# A nanobody against a Bacillales Rid family hydrolase

Target, a Rid family detoxifying hydrolase: MNVMSSKFAPTAIGPYSQAIEHRGFIFMSGMLPIDPETNQLASLNIQEQTEQVLANIKNFLNDQGLELDQVIKTVMYITSMADFQVVNDIYASYFTTHRPARSCLEVSALPKGALIEIEAVVAKE

Starting nanobody (VHH): EVQLVESGGGLVQAGESLRLSCAASGSIAGANFLGWYRQPPGKQREGVAAIIAGILKFYAESVKGRFAISKANAKNTVYLQMNSLRPEDTAVYYCKVRIGPKTYWGQGTQVTVSS

Modelled complex:
């Protein structure tokens, strides 16, 4: 079991790891739409927050020598289902040909007032 | 390191147009995010328009139909065409570009719309 980290994704602030690798699978913590250089929410709008979350996941994986096409499961948490279509359009621009298994659900709140959070499971091979 | 310089701001009358430019010191062809933000007097910075993944365009509801974002990769420049300007469009306008894991902001350009 290996603890994984990257400076290109939001720093773990609390009793958790950015990701854990075990037996060829990587379990990523939920990615918030935080710019890892400023440690602030990327924006107040859903479009930029969605792009920031997906960029954080991609950049984390690339820093580990991995690619988005190795993601096998995502869970999307959004604070308003009215945003689903715009979130889905941006998501599709990152997962163009390979499409992970996916759940999406509406939640009442996310940390730091975020509008979206995405967690991912990745196959290392 | 990429530097961003906004230009094209100024004082205009309501109903007129301005075109803002954001010149990058490096290539923007691979940018994940290109966007314009504004900070009205005494208010927080807000998103105005964005190009995501090089092709998806988004606009704040308050500017939809009046503003148009575009880019010229060969010139490493992002544009904001602002038509039918209103006094409430008065703000400092900033551009933002994300390339890989790096986010860059310009210094801003003032737009003032008089009634």
């Amino acid at each position: 079991m290996n603890v994984m980290s990257s400076k290109f994704a939001p720093t773990a602030i609390g009793p958790y790891s950015q990701a854990i690798e075990h037996r060829g699978f990587i379990f990523m913590s939920g990615m918030l739409p935080i710019d890892p250089e400023t440690n602030q929410l990327a924006s107040l709008n859903i479009q930029e927050q969605t792009e920031q979350v997906l960029a954080n996941i991609k950049n984390f994986l690339n820093d580990q020598g991995l690619e988005l096409d190795q993601v096998i499961k995502t869970v999307m948490y959004i604070t308003s289902m009215a945003d689903f279509q715009v979130v889905n359009d941006i998501y599709a621009s990152y997962f163009t040909t390979h499409r992970p298994a996916r759940s999406c659900l509406e939640v009442s709140a996310l940390p730091k007032g975020a509008l979206i959070e995405i967690e991912a499971v990745v196959a290392k091979e | 390191e990429v530097q961003l310089v906004e230009s094209g701001g100024g004082l205009v009358q309501a109903g007129e147009s301005l075109r803002l430019s954001c010149a990058a010191s490096g290539s923007i062809a691979g940018a994940n995010f290109l966007g314009w933000y504004r900070q009205p007097p005494g208010k927080q910075r807000e998103g105005v328009a964005a190009i995501i993944a090089g092709i998806l365009k988004f606009y704040a509801e308050s500017v939809k139909g009046r503003f148009a974002i575009s880019k010229a990769n060969a010139k490493n420049t992002v544009y904001l065409q602002m038509n039918s300007l209103r006094p409430e469009d008065t703000a400092v306008y900033y551009c933002k570009v994300r390339i890989g894991p790096k986010t860059y902001w310009g210094q801003g350009t003032q737009v003032t719309v008089s009634s």

The site is a largely helical face of the target, with acidic Glu48 and Glu51, a hydrophobic patch at Val86 and Ile90, and flanking loops. The binder's CDR1 and CDR3 meet the glutamates, while CDR2 covers the patch. All structures and binding outcomes here come from prediction, not measurement.

Numbering is sequential along each chain, not by an antibody scheme. Edited residues are always the binder's, and each mutant is built on and compared with the current lead, the best design so far.

## CDR1 and CDR3 at the acidic residues

The mutant with serine in place of Asn32 and tryptophan in place of Phe33 shows better predicted binding. Asn32 only grazes target Glu51 and Tyr94, whereas serine hydrogen-bonds to Glu51. The larger ring at 33 keeps phenylalanine's contacts with target Glu48 and Glu51 and extends to Gln47. Either edit could account for the gain, and both carry forward in the current lead.

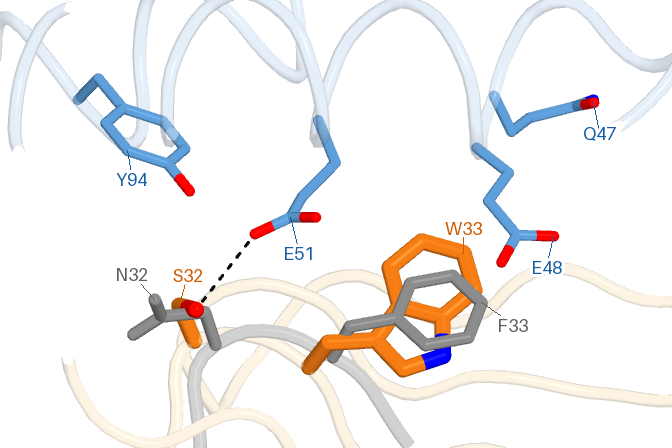
Ser32 and Trp33 near target Gln47, Glu48, Glu51 and Tyr94, with old side chains gray, new ones orange and target residues blue. The close-ups each come from a single predicted structure, whose polar contacts are dashed; only those that persist from model to model count as bonds in the text.

With aspartate in place of Thr103 in CDR3, binding is expected to go down. Threonine lightly touches target Glu37, while aspartate puts a negative charge near target Asp35. Repulsion is the likely cause, and the edit is dropped.

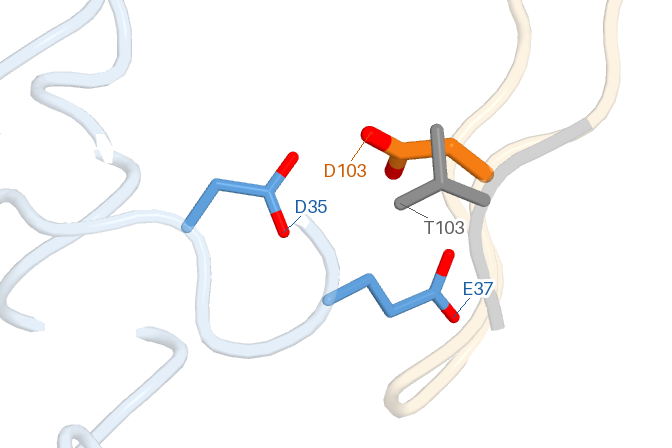
Aspartate in place of Thr103, with target Asp35 and Glu37.

Calculations indicate that serine in place of Thr103 is neutral toward complex formation. It brushes target Glu37 just as threonine does, suggesting that a small, uncharged hydroxyl side chain suffices. Thr103 stays.

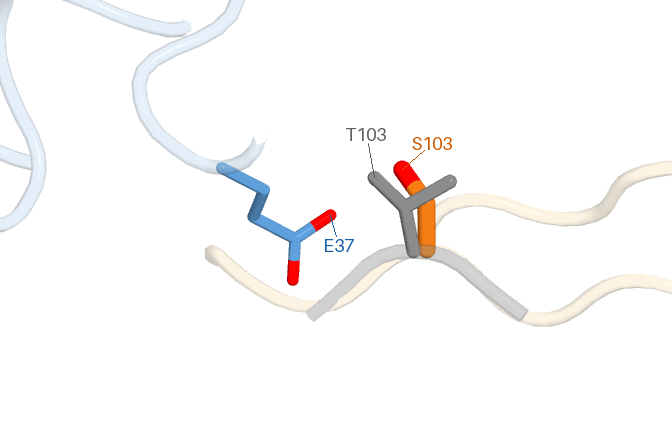
Serine in place of Thr103, with target Glu37.

## CDR2 and the neighboring loops

The mutant with methionine in place of Ile55 shows essentially unchanged predicted binding. Neither side chain holds a steady contact with the target, and the edit is set aside.

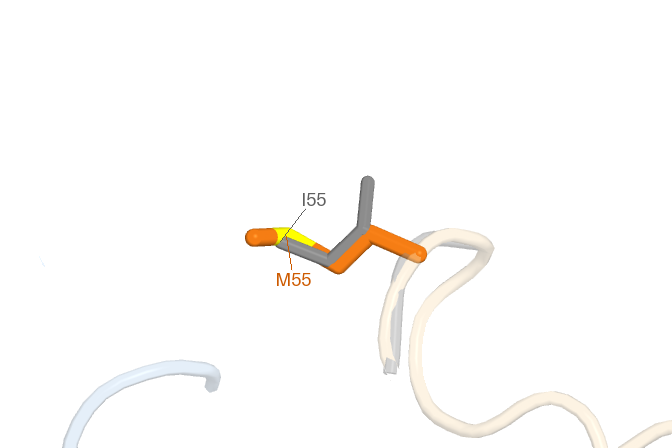
Methionine in place of Ile55, with no target residue close enough to draw.

If the binder takes asparagine in place of Ser32, valine in place of Ala53, asparagine in place of Pro101 and isoleucine in place of Thr103, predicted binding falls sharply. No reliable pose emerges. The edits remove the serine that bonds to target Glu51 and the proline that rests on target Phe8 and Asn59, and put branched hydrocarbons where the lead skims target Ser93 and Glu37. Their effects cannot be separated, and none is kept.

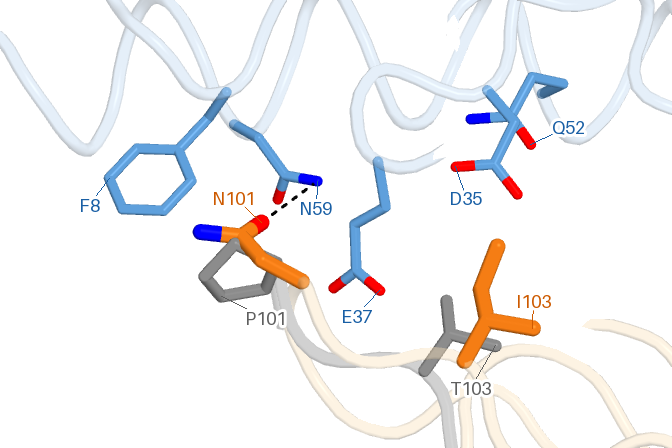
The Asn101 and Ile103 edits, with target Phe8, Asp35, Glu37, Gln52 and Asn59.

Calculations indicate that asparagine in place of Ala53 strongly favors complex formation. Alanine hardly reaches target Ser93. Asparagine hydrogen-bonds to that residue's side chain and backbone and lies against target Tyr94. An amide can both donate and accept hydrogen bonds, which probably suits this polar spot. The single edit earns the credit and joins the current lead.

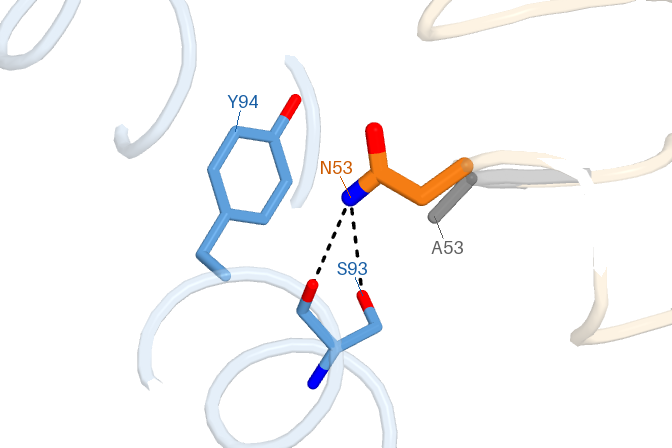
Asparagine in place of Ala53, with target Ser93 and Tyr94.

The mutant with aspartate in place of Ser32 and asparagine in place of Pro101 shows much poorer predicted binding. Position 32 trades its hydrogen bond to target Glu51 for a salt bridge with target Lys58. Asn101 still meets target Phe8 but loses Asn59. An acid near Glu51 may be costly, as may losing proline's rigidity; the new salt bridge evidently does not compensate. Both edits are dropped.

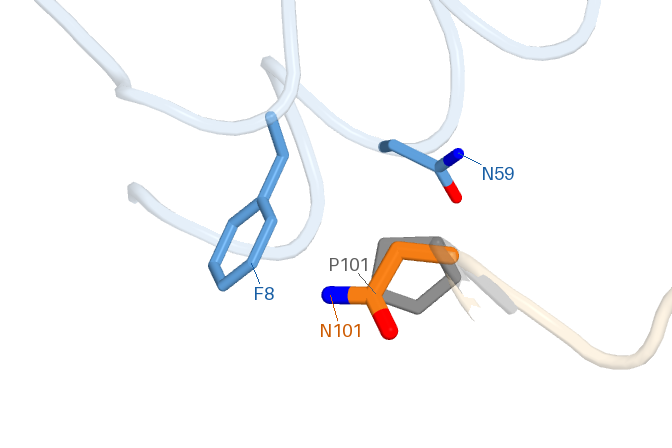
Asparagine in place of Pro101, with target Phe8 and Asn59.

With valine in place of Leu34 and methionine in place of Ile55, binding is expected to stay flat. Neither position engages the target steadily before or after, so the lead stands.

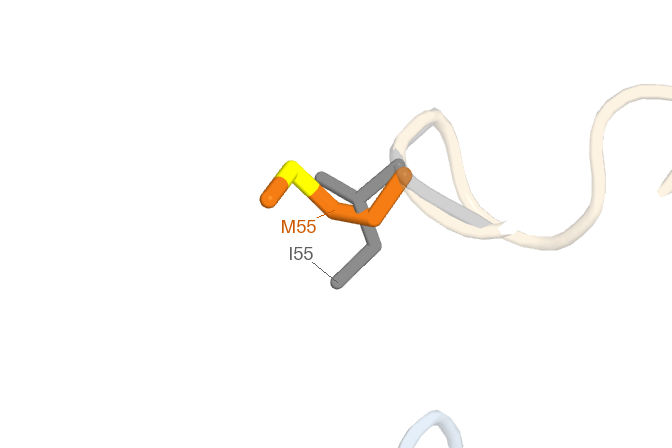
The Met55 edit, with no target residue near enough to draw.

Calculations indicate that methionine in place of Ile55 alone, now on the Asn53 background, is neutral toward complex formation. Again it finds no lasting contact and is not adopted.

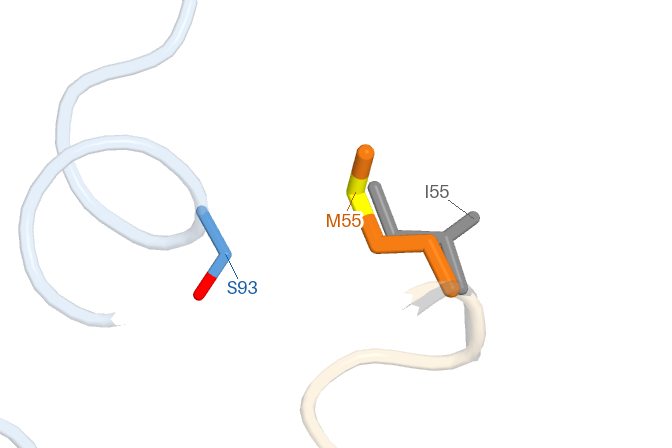
Methionine in place of Ile55, with target Ser93.

The mutant with only valine in place of Leu34 shows about the same predicted binding. Position 34 stays out of the interface. Binder Ile55 now settles against target Ser93, but with no evident benefit, and the lead is unchanged.

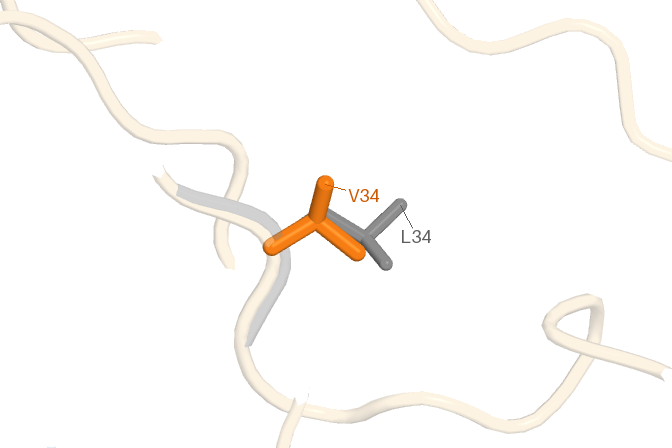
Valine in place of Leu34, with no target residue close enough to draw.

With asparagine in place of Gly30 and methionine in place of Ile55, predicted binding holds level. Position 30 has no stable contact in either form, and methionine gains only a glancing one with target Ser93. Neither edit is retained.

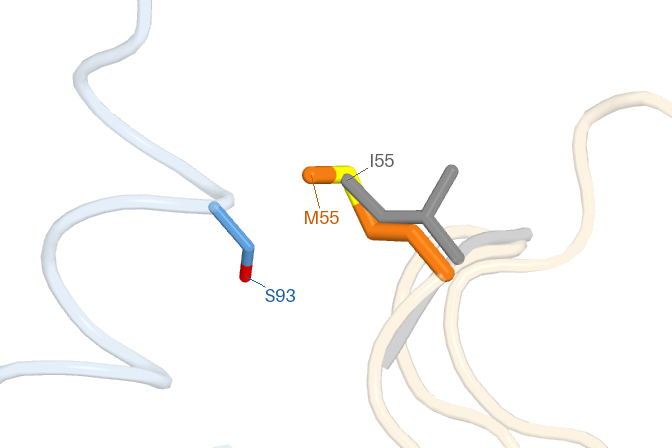
The Met55 edit, with target Ser93.

Calculations indicate that combining valine in place of Leu34, aspartate in place of Gly54, methionine in place of Ile55 and isoleucine in place of Lys57 favors complex formation. None of the old residues has a steady target contact, and of the new ones only Met55 does, lying across target Ser93 and Thr96. Since Val34 and Met55 are neutral alone and as a pair, Asp54 or Ile57 may help, perhaps by shaping CDR2 so that the flexible methionine can reach. The contacts do not settle this. All four edits enter the current lead.

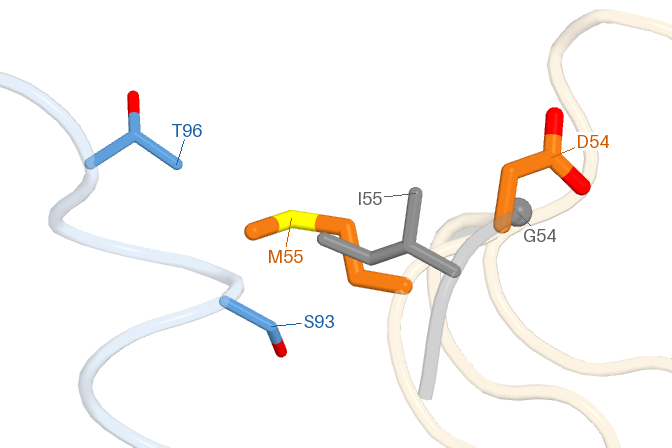
The Met55 and Asp54 edits, with target Ser93 and Thr96.

## Contacts across the helical face

The mutant with phenylalanine in place of Trp33, aspartate in place of Asn53, phenylalanine in place of Leu56 and arginine in place of Gly100 shows far poorer predicted binding. The complex has no dependable pose, so explanations rest on the lead's contacts. The ring over target Gln47, Glu48 and Glu51 shrinks, and the amide at target Ser93 loses its donor group. Bulk is added where Leu56 meets target Asp89 and Ile90, and where the Gly100 backbone bonds to target Asn59. Any of these could matter, and all are discarded.

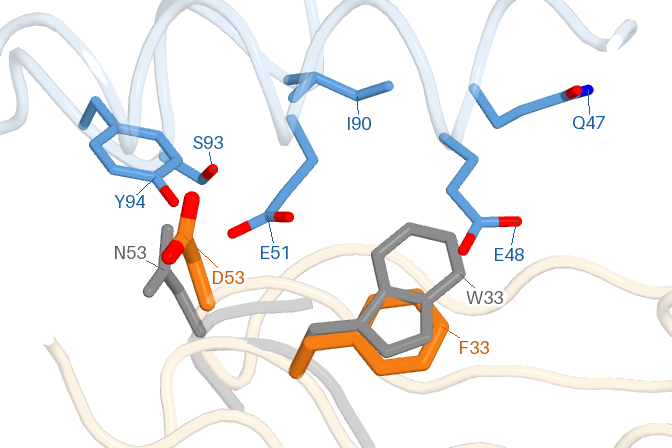
The Phe33 and Asp53 edits, laid onto the lead's pose, with target Gln47, Glu48, Glu51, Ile90, Ser93 and Tyr94.

If the binder takes glutamate in place of Asn53, asparagine in place of Leu56, glutamine in place of Arg98 and asparagine in place of Pro101, predicted binding drops steeply. The nanobody adopts a different pose. Gln98 meets target Ala109 and the Leu110 backbone, while Glu53, Asn56 and Asn101 merely skim target Lys112, Gln40 and Ser108/Ala109, respectively. Gone are Arg98's salt bridge to target Glu51 and hydrogen bond to Gln52, along with the original contacts of the other edited residues. Losing so many anchors plausibly explains the move. The lead stands.

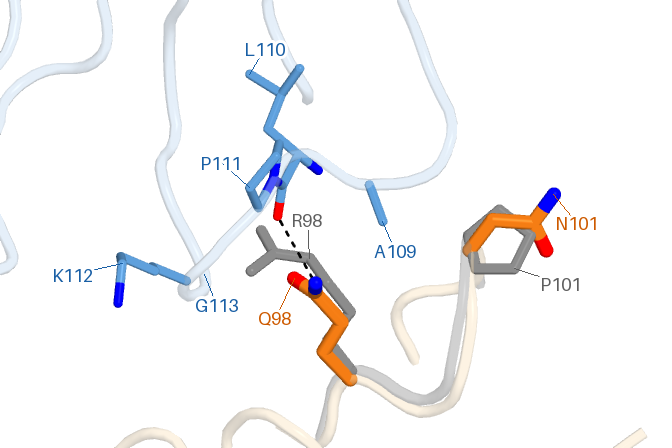
The Gln98 and Asn101 edits, with the old binder laid onto the new pose beside target Ala109, Leu110, Pro111, Lys112 and Gly113.

Calculations indicate that glutamate in place of Leu56 with glutamine in place of Phe58 strongly disfavors complex formation. No convincing pose is found. In the lead, both residues cover target Ile90, with Leu56 also on Asp89 and Phe58 on Gln47 and Val86. Polar replacements probably suit the hydrophobic patch poorly, and glutamate may also repel Asp89. Neither is kept.

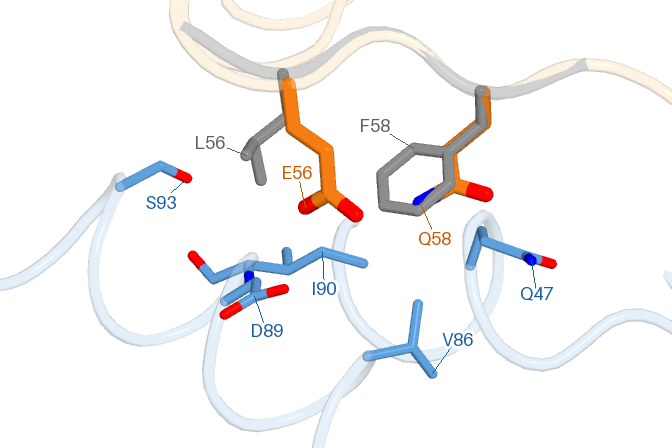
The Glu56 and Gln58 edits, laid onto the lead's pose, with target Gln47, Val86, Asp89, Ile90 and Ser93.

The mutant with threonine in place of Ile52 and serine in place of Arg98 shows much poorer predicted binding. Its placement on the target is uncertain. Threonine offers less hydrocarbon to target Ile90, and serine has neither arginine's charge for target Glu51 nor its reach toward Gln52. Either loss could be responsible, and the lead is retained.

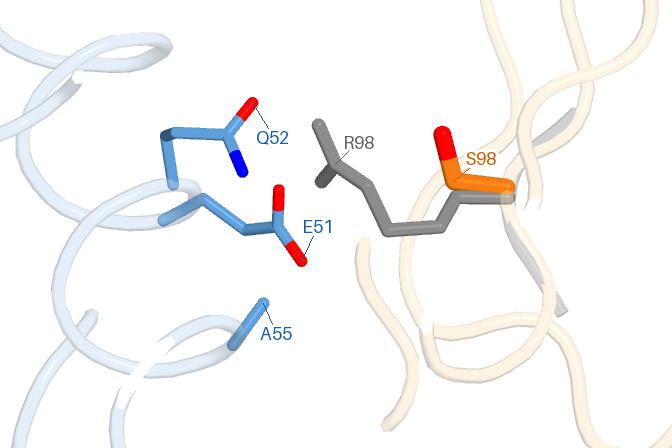
The Ser98 edit, laid onto the lead's pose, with target Glu51, Gln52 and Ala55.

With leucine in place of Ile52, aspartate in place of Asn53, isoleucine in place of Leu56 and histidine in place of Lys102, binding is expected to go down greatly. No trustworthy pose results. The edits at 52 and 56 preserve hydrophobicity but alter branching against target Ile90, and Lys102 only brushes target Glu37 in the lead. Losing the Asn53 amide at target Ser93 is a plausible cause, though it is not isolated. The edits are dropped.

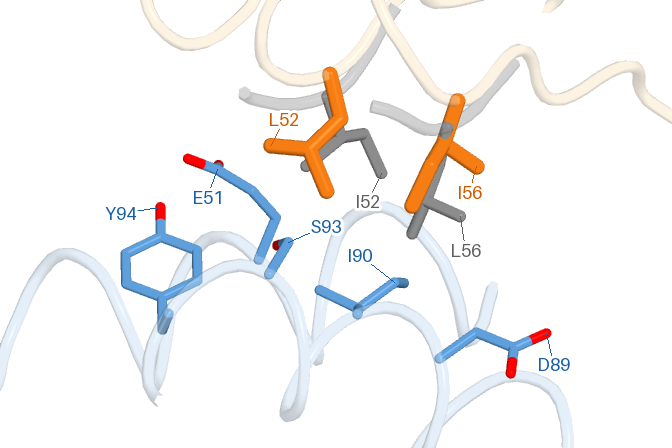
The Leu52 and Ile56 edits, with target Glu51, Asp89, Ile90, Ser93 and Tyr94.

## The assembled interface

The best design carries Ser32, Trp33, Val34, Asn53, Asp54, Met55 and Ile57. It has a confidently modelled interface and far better predicted binding than the start.

Final nanobody: EVQLVESGGGLVQAGESLRLSCAASGSIAGASWVGWYRQPPGKQREGVAAIINDMLIFYAESVKGRFAISKANAKNTVYLQMNSLRPEDTAVYYCKVRIGPKTYWGQGTQVTVSS

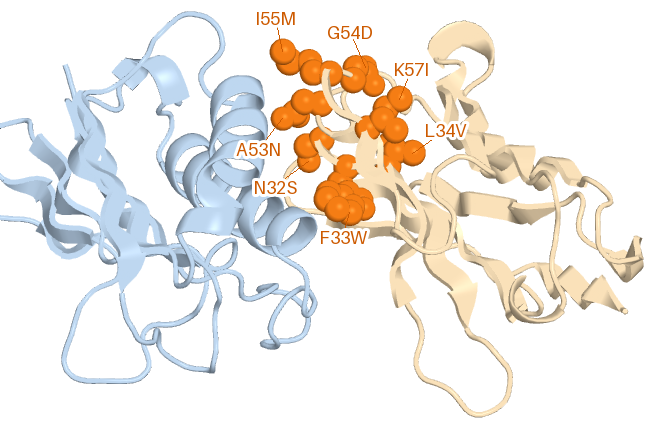
The whole final complex, target pale blue and binder pale orange, with side chains that differ from the start as orange spheres.

The predictions favor positive charges and hydrogen-bond donors at the target's glutamates: binder Lys96 and framework Tyr37 at Glu48, and Arg98 and Ser32 at Glu51, with a broad ring at 33 across both. They favor hydrophobic binder residues at 52, 56 and 58 over the target's Ile90 patch. The clearest single gain is a neutral amide at binder 53 for target Ser93 and Tyr94, with Met55 alongside as part of a combined edit.

In CDR3, the favored design keeps Gly100 and Pro101 by target Asn59, the proline also on Phe8, and a small hydroxyl side chain at 103, where threonine hydrogen-bonds to target Glu37 in the final model.

The predictions argue against aspartate at binder 103, near target Asp35. On the weaker evidence of combined edits, they also discourage acids at binder 32 or 53, polar residues over the hydrophobic patch, and replacing Arg98 or Pro101.